# Fitting a minibinder to a microsporidian ubiquitin-protein ligase

A phenylalanine sits on a loop of our target, a ubiquitin-protein ligase from Microsporidia, offering its aromatic ring beside a helical surface of small hydrophobic and acidic side chains. Facing it is a 65-residue helical minibinder.

Target sequence: MNDSRQKGHKACFAQFRLQNELDSLHHLSATKLLMVDADDGWCAQFEYTMMVFEGIYEGRVLRFMVKIPCEYPFKSPKVICLDRVFHPNIDENGNLCMEILRLGWKPIYGLECILANLHVIFVDISAEDALNTCAGRLLDSDYDKFVRIAKGSEDP

Starting binder: SRLVSRMLRTLEALGSRRPPEARLYAAFLARQAAILIEELGEPDPSRARYRRALRPFVELLREMQ

Backbone model:
């Protein structure tokens, strides 16, 4: 039988959910959402641009790729940071980890909760769930050096 | 929970004196925190405290429409 019909049907449902959620996000004047062609294995993806308004990353403008699985919202999206940043939750390839994207994911959260928590990790910095263990250890052992590296005034 | 606590700390840091864009983020974050508080699965003495901490930001959101 033709599996393309089944796959196309599932992608349509996820894309309808995504479109409804994106419409509710349109009122965020400080954010920029850009739909991008999805890679194989993903039903949709979009670019999200965020300005940090507080803390040691204040004034940074950071871009993220948010990749939507076909099982959305029952599986969490994947988030990749497209800009270089020294942060415990972001590795050298831009892979991003936070609790809400893993064991803490619940379908009721949706994209709004994910985007809100992207801001949180840059204001309330934590070494928990660190993908960049160097940054995580430095945050705990030498905060001043962590800040100098994060602001670009010193190399890791 | 740890997640709600981090969201509340972020809300306090953003405050009401920030530029309009920061206030929109704060209102957005407050709405998400409210959702998470209501989805806590068990009676928790912290829920009332969390709701109280959120009240100024929810009221600010209503004023901004």
């Amino acid at each position: 039988m033709n599996d393309s019909r089944q796959k196309g049907h599932k992608a349509c449902f996820a894309q309808f959910r995504l479109q409804n959620e994106l419409d509710s996000l349109h009122h965020l004047s400080a954010t920029k959402l850009l739909m991008v062609d999805a890679d194989d294995g993903w039903c949709a993806q979009f670019e999200y641009t965020m300005m940090v308004f507080e803390g040691i990353y204040e004034g940074r403008v950071l871009r993220f790729m948010v990749k939507i699985p076909c099982e959305y919202p029952f599986k969490s999206p994947k988030v990749i940071c497209l800009d270089r940043v020294f942060h415990p939750n972001i590795d050298e390839n831009g892979n991003l980890c936070m609790e809400i994207l893993r064991l803490g994911w619940k379908p009721i959260y949706g994209l709004e909760c994910i985007l809100a928590n992207l801001h949180v990790i840059f204001v309330d910095i934590s070494a928990e769930d660190a993908l960049n263990t160097c940054a995580g250890r430095l945050l705990d052992s030498d905060y001043d050096k962590f800040v100098r590296i994060a602001k670009g005034s010193e190399d890791p | 929970s740890r997640l709600v606590s981090r969201m509340l700390r972020t809300l306090e840091a953003l405050g009401s004196r920030r530029p309009p864009e920061a206030r929109l983020y704060a209102a957005f974050l407050a709405r998400q925190a409210a959702i998470l508080i209501e989805e806590l699965g068990e009676p928790d003495p912290s829920r009332a405290r969390y709701r109280r901490a959120l009240r100024p930001f929810v009221e600010l959101l209503r004023e901004m429409q």

Every structure and outcome here is a computed prediction, with no experiment behind it. Each mutant makes its changes to the running best binder and is compared with it.

## Mutant 1: R6V and E39D

Binder Arg6, in helix 1, rests against target Val120 and Asp124, holding the aspartate by a salt bridge and a backbone hydrogen bond. Binder Glu39, in helix 2, touches target Ile108.

Carrying both changes, the modelled complex appears far less stable than the starting one. No reliable binding pose emerges. Valine cannot pair with an acid, a plausible cause, though E39D may contribute.

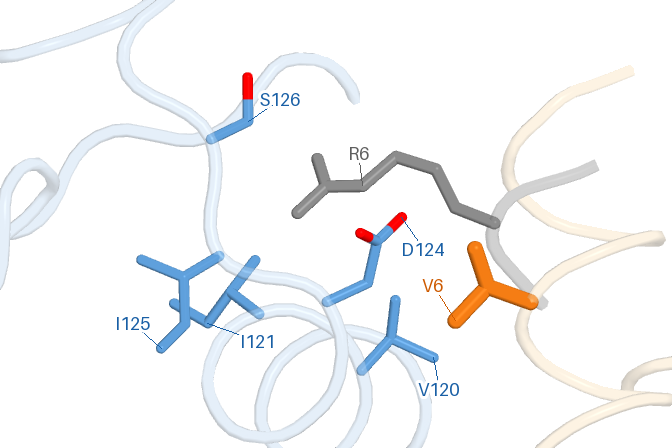
R6V, with the old side chain gray, the new one orange, and target residues including Val120 and Asp124 blue. Here and below, any dashes link polar atoms that lie close in one sampled model; the text follows the consensus of the predictions, so the two can differ.

## Mutant 2: R6Y and L29M

Tyrosine replaces the arginine facing target Asp124, and methionine replaces binder Leu29, which lies against target Ala116 and Val120 from helix 2.

Once these are introduced, the binder is predicted to become much weaker. Its placement is uncertain, but tyrosine's bulk probably cannot stand in for a positive charge.

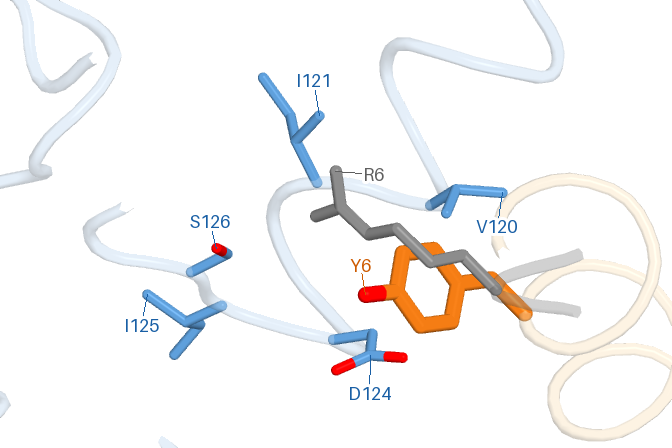
R6Y near target Val120, Ile121 and Asp124.

## Mutant 3: R17K and F28S

Binder Arg17, in a loop, has no lasting target contact. Binder Phe28, in helix 2, spreads across target Leu25, Leu28, Glu112, Leu115 and Ala116.

The predicted effect on engagement is a large improvement, and both changes enter the running best. Lys17 forms salt bridges with target Glu54 and Glu58, while Ser28 hydrogen-bonds to target Glu112. Binder Leu3 and Met7 also reach target Ile100 and Asn117, respectively. Giving the target's acids polar partners may outweigh the lost aromatic packing, though neither change can take sole credit.

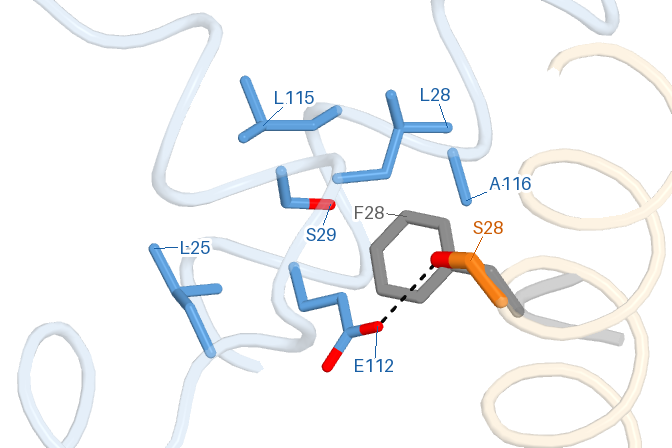
F28S among target Leu25, Leu28, Glu112 and Leu115.

## Mutant 4: L3A and E39F

Binder Leu3, early in helix 1, leans on target Ile100, and binder Glu39 on target Ile108.

All told, this variant is predicted to bind far more weakly. Ala3 only grazes target Glu99, and Phe39 finds no steady partner. Losing both isoleucine contacts probably matters more than the one binder Leu29 gains with target Ala116.

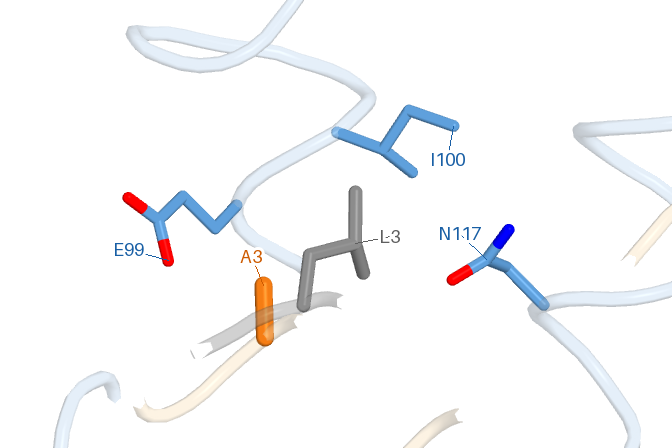
L3A beside target Glu99, Ile100 and Asn117.

## Mutant 5: R6L and L24A

Binder Arg6 still grips target Asp124, while binder Leu24, in helix 2, makes no consistent contact.

Incorporating these changes is expected to reduce affinity sharply. The binder cannot be placed with confidence. Leucine mimics arginine's greasy stem but lacks its charged tip, which is the likely problem.

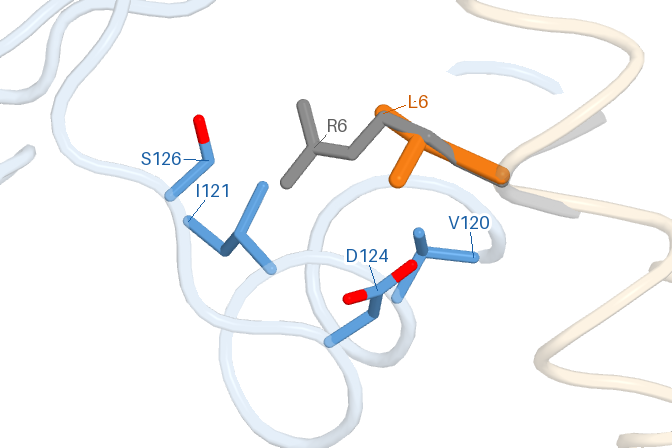
R6L facing target Val120 and Asp124.

## Mutant 6: R2Y and R6A

Both helix 1 arginines form salt bridges, Arg2 with target Glu128 and Arg6 with target Asp124.

If the binder takes on these changes, its predicted engagement is severely impaired. Tyr2 merely brushes target Glu99, Asp124 and Ser126. Ala6 still touches Asp124 but makes no polar bonds to it, suggesting that contact alone does not satisfy this acidic loop.

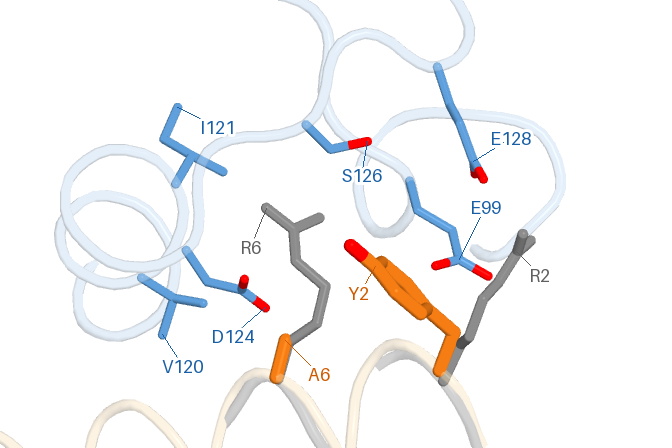
R2Y and R6A with target Glu99, Asp124 and Glu128.

## Mutant 7: R6N and T10V

Asparagine replaces the arginine paired with target Asp124. One turn along, valine replaces binder Thr10, which sits against target Val120 and Val123.

With this pair, the computed complex looks much less stable than the running best. Val10 keeps threonine's contacts, but Asn6 hardly reaches target Val120 and Asp124. Binder Leu14 and Leu36 also let go of target Phe53 and Cys113, respectively. A short, neutral amide seems a poor substitute for arginine.

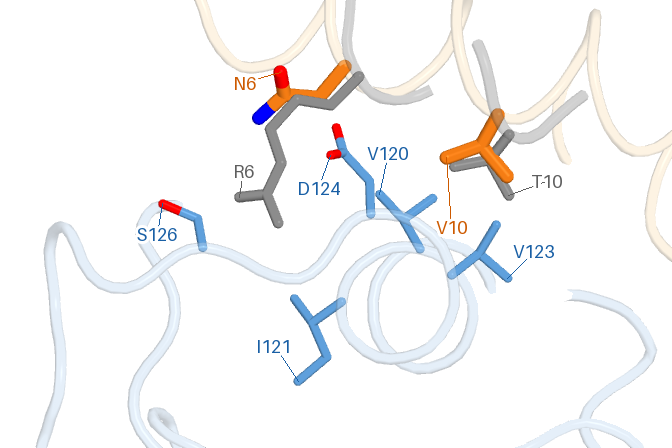
R6N and T10V against target Val120, Val123 and Asp124.

## Mutant 8: R6V and L14S

Binder Arg6 pairs with target Asp124, and binder Leu14, later in helix 1, touches the ring of target Phe53.

Once valine and serine are in, the binder is predicted to be far weaker. There is no trustworthy pose to inspect, but removing both a charge pair and a hydrophobic contact could account for it.

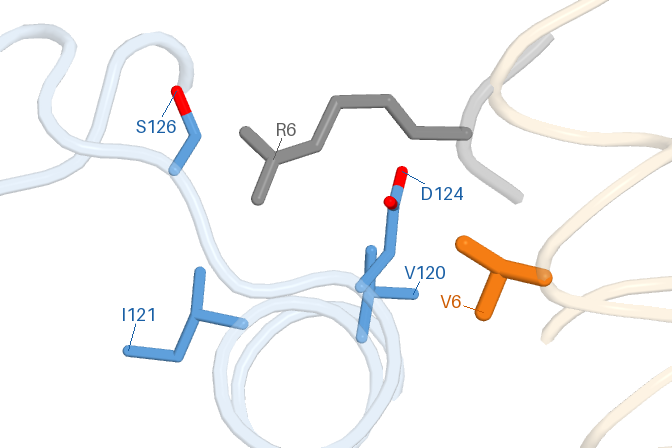
R6V, laid onto the earlier design's pose, near target Val120 and Asp124.

## Mutant 9: M7H and R31Q

Binder Met7, in helix 1, lies against target Asn117. Binder Arg31, in helix 2, forms a salt bridge with target Glu112.

The computed effect is a steep drop in engagement, with no dependable pose. Histidine may fit less readily than flexible methionine, and glutamine gives up a charge, but the cause remains unresolved.

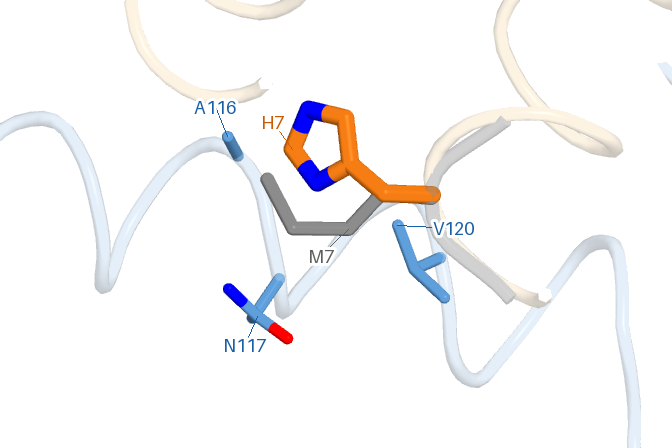
M7H beside target Ala116, Asn117 and Val120.

## Mutant 10: E21M and L29Y

Binder Glu21, in helix 2, touches target Phe53 and pairs with target Lys32. Binder Leu29 rests on target Val120.

Overall, this variant is modelled as binding much more weakly. Met21 keeps the ring contact without the salt bridge. Tyr29 shifts to target Ala116 and His119, hydrogen-bonding to the histidine, while binder Met7 loses target Asn117. The bulky tyrosine may disturb how the helices sit, despite its new bond.

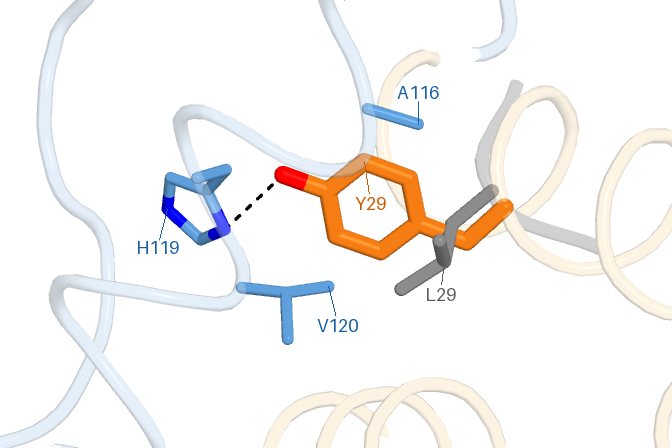
L29Y among target Ala116, His119 and Val120.

## Mutant 11: R2N and M7Y

Binder Arg2 pairs with target Glu128, and binder Met7 contacts target Asn117.

Incorporating both changes is expected to leave affinity about the same, so the running best stays. Asn2 has no steady partner, but Tyr7 presses against target Asn117 and Val120, hydrogen-bonding to Asn117 and the backbone of target Cys113. These gains may offset the lost salt bridge.

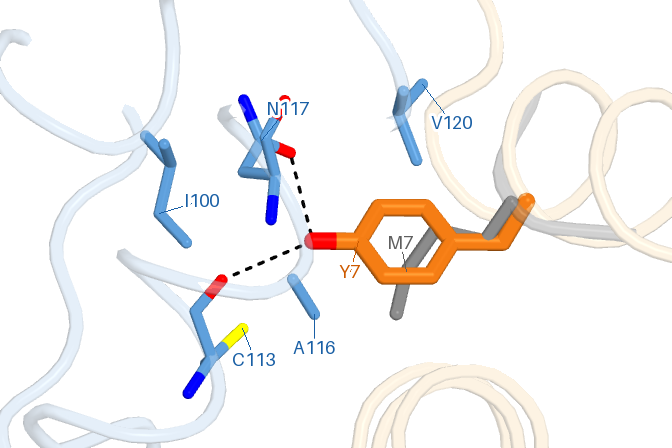
M7Y with target Cys113, Asn117 and Val120.

## Mutant 12: L24A and S28F

Binder Leu24 has no regular partner, while binder Ser28 hydrogen-bonds to target Glu112.

If the binder takes on this pair, its engagement is predicted to suffer. Ala24 skims target His27 and Leu28. Phe28 recovers its original packing, but the hydrogen bond goes, and binder Met7 and Leu36 lose target Asn117 and Cys113. The ring may prop the surfaces apart elsewhere, which would fit mutant 3.

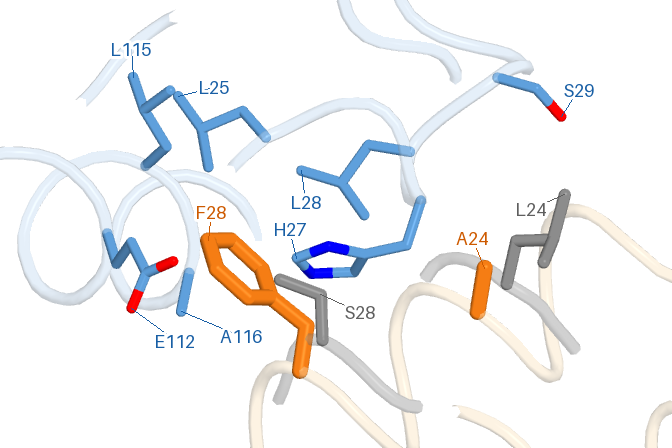
L24A and S28F near target His27, Leu28 and Glu112.

## Mutant 13: Q32E and E39N

Binder Gln32, in helix 2, hydrogen-bonds to target Glu112 and the backbone of target Cys113. Binder Glu39 touches target Ile108.

Carrying these changes, the modelled complex appears about as stable as the running best, and neither is kept. Glu32 nestles against target Glu112, Cys113 and Ala116 without the hydrogen bonds, and Asn39 only grazes Ile108. Binder Arg31 loses its salt bridge, while binder Arg2 gains one with target Glu99, perhaps compensating.

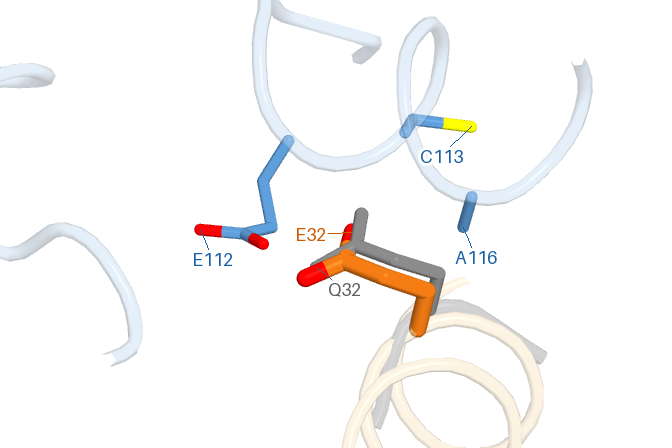
Q32E against target Glu112, Cys113 and Ala116.

## Mutant 14: E21N and L36V

Binder Glu21 contacts target Lys32 and Phe53. Further along helix 2, Leu36 lies on target Tyr109 and Cys113.

Once both are shortened, the binder is predicted to become much tighter, making this the running best. Asn21 keeps only Phe53, and Val36 only Tyr109. Binder Glu39 gains target Tyr109, while binder Leu14 leaves Phe53. Smaller side chains may let helix 2 settle better, but the contacts do not clearly explain so large a gain.

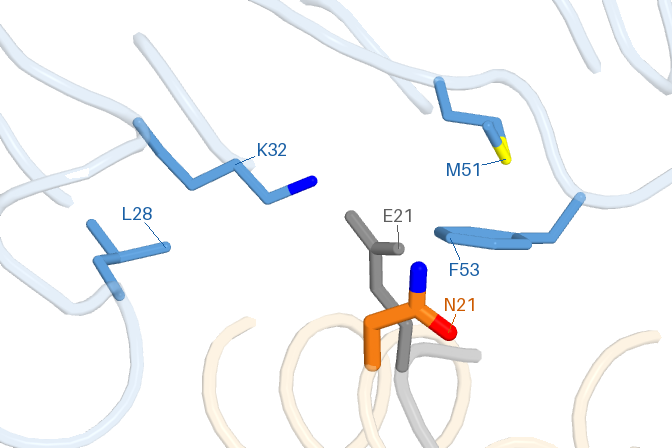
E21N near target Lys32, Met51 and Phe53.

## Mutant 15: N21E and V58A

Binder Asn21 touches target Phe53, while binder Val58, in helix 4, has no persistent target contact.

The predicted effect is reduced engagement. Glu21 keeps the ring contact and Ala58 gains none, but binder Glu39 trades its packing and salt bridge with target Lys106 for a backbone hydrogen bond. The cost may be indirect, through the binder's fold or seating, and could come from either change.

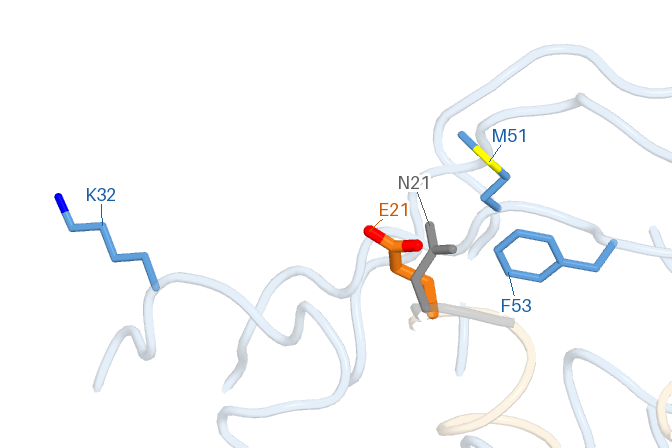
N21E beside target Lys32, Met51 and Phe53.

## Mutant 16: N21E and Y25A

Binder Asn21 and its helix 2 neighbour Tyr25 both touch target Phe53, and the tyrosine also reaches target Leu28.

All told, this variant is predicted to bind about as well as the running best, which stays. Both new residues still contact Phe53, and binder Leu14 and Leu29 pick up target Phe53 and Ala116, respectively. Repacking may cover for the missing ring, and glutamate at 21 is apparently not always costly.

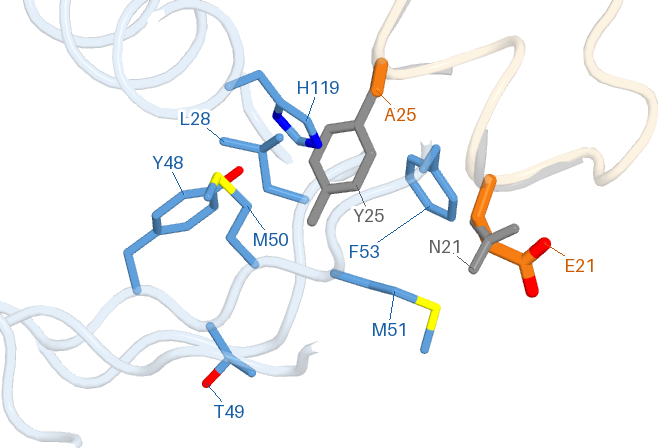
N21E and Y25A with target Leu28, Met51, Phe53 and His119.

## What this target wants

The best design overall is mutant 14, carrying R17K, E21N, F28S and L36V. It has a confidently modelled interface and is predicted to bind far better than the start.

Final binder: SRLVSRMLRTLEALGSKRPPNARLYAASLARQAAIVIEELGEPDPSRARYRRALRPFVELLREMQ

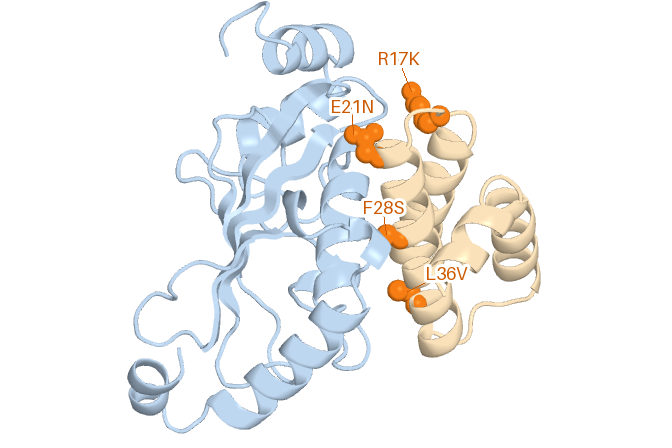
The final complex, with the target pale blue, the binder pale orange, and the side chains changed by R17K, E21N, F28S and L36V as orange spheres.

The predictions favor positive charge opposite the target's acids. Binder Arg6 and Arg9 meet target Asp124, binder Lys17 meets target Glu54 and Glu58, and binder Arg2 and Arg31 meet target Glu128 and Glu112. Arg6 has the strongest case: every mutant replacing it fares far worse, although each carries a second change.

Between the charges, they favor modest side chains: binder Thr10 and Leu29 on target Val120, Ser28 bonding to target Glu112, and Val36 on target Tyr109. Binder Asn21, Ala22 and Tyr25 surround target Phe53, though the tyrosine looks dispensable.

They argue against neutral residues at binder position 6 and, less firmly because the changes come in pairs, against aromatic rings at 28, 29 and 39. A ring looks more acceptable at position 7, where tyrosine finds both packing and hydrogen-bond partners.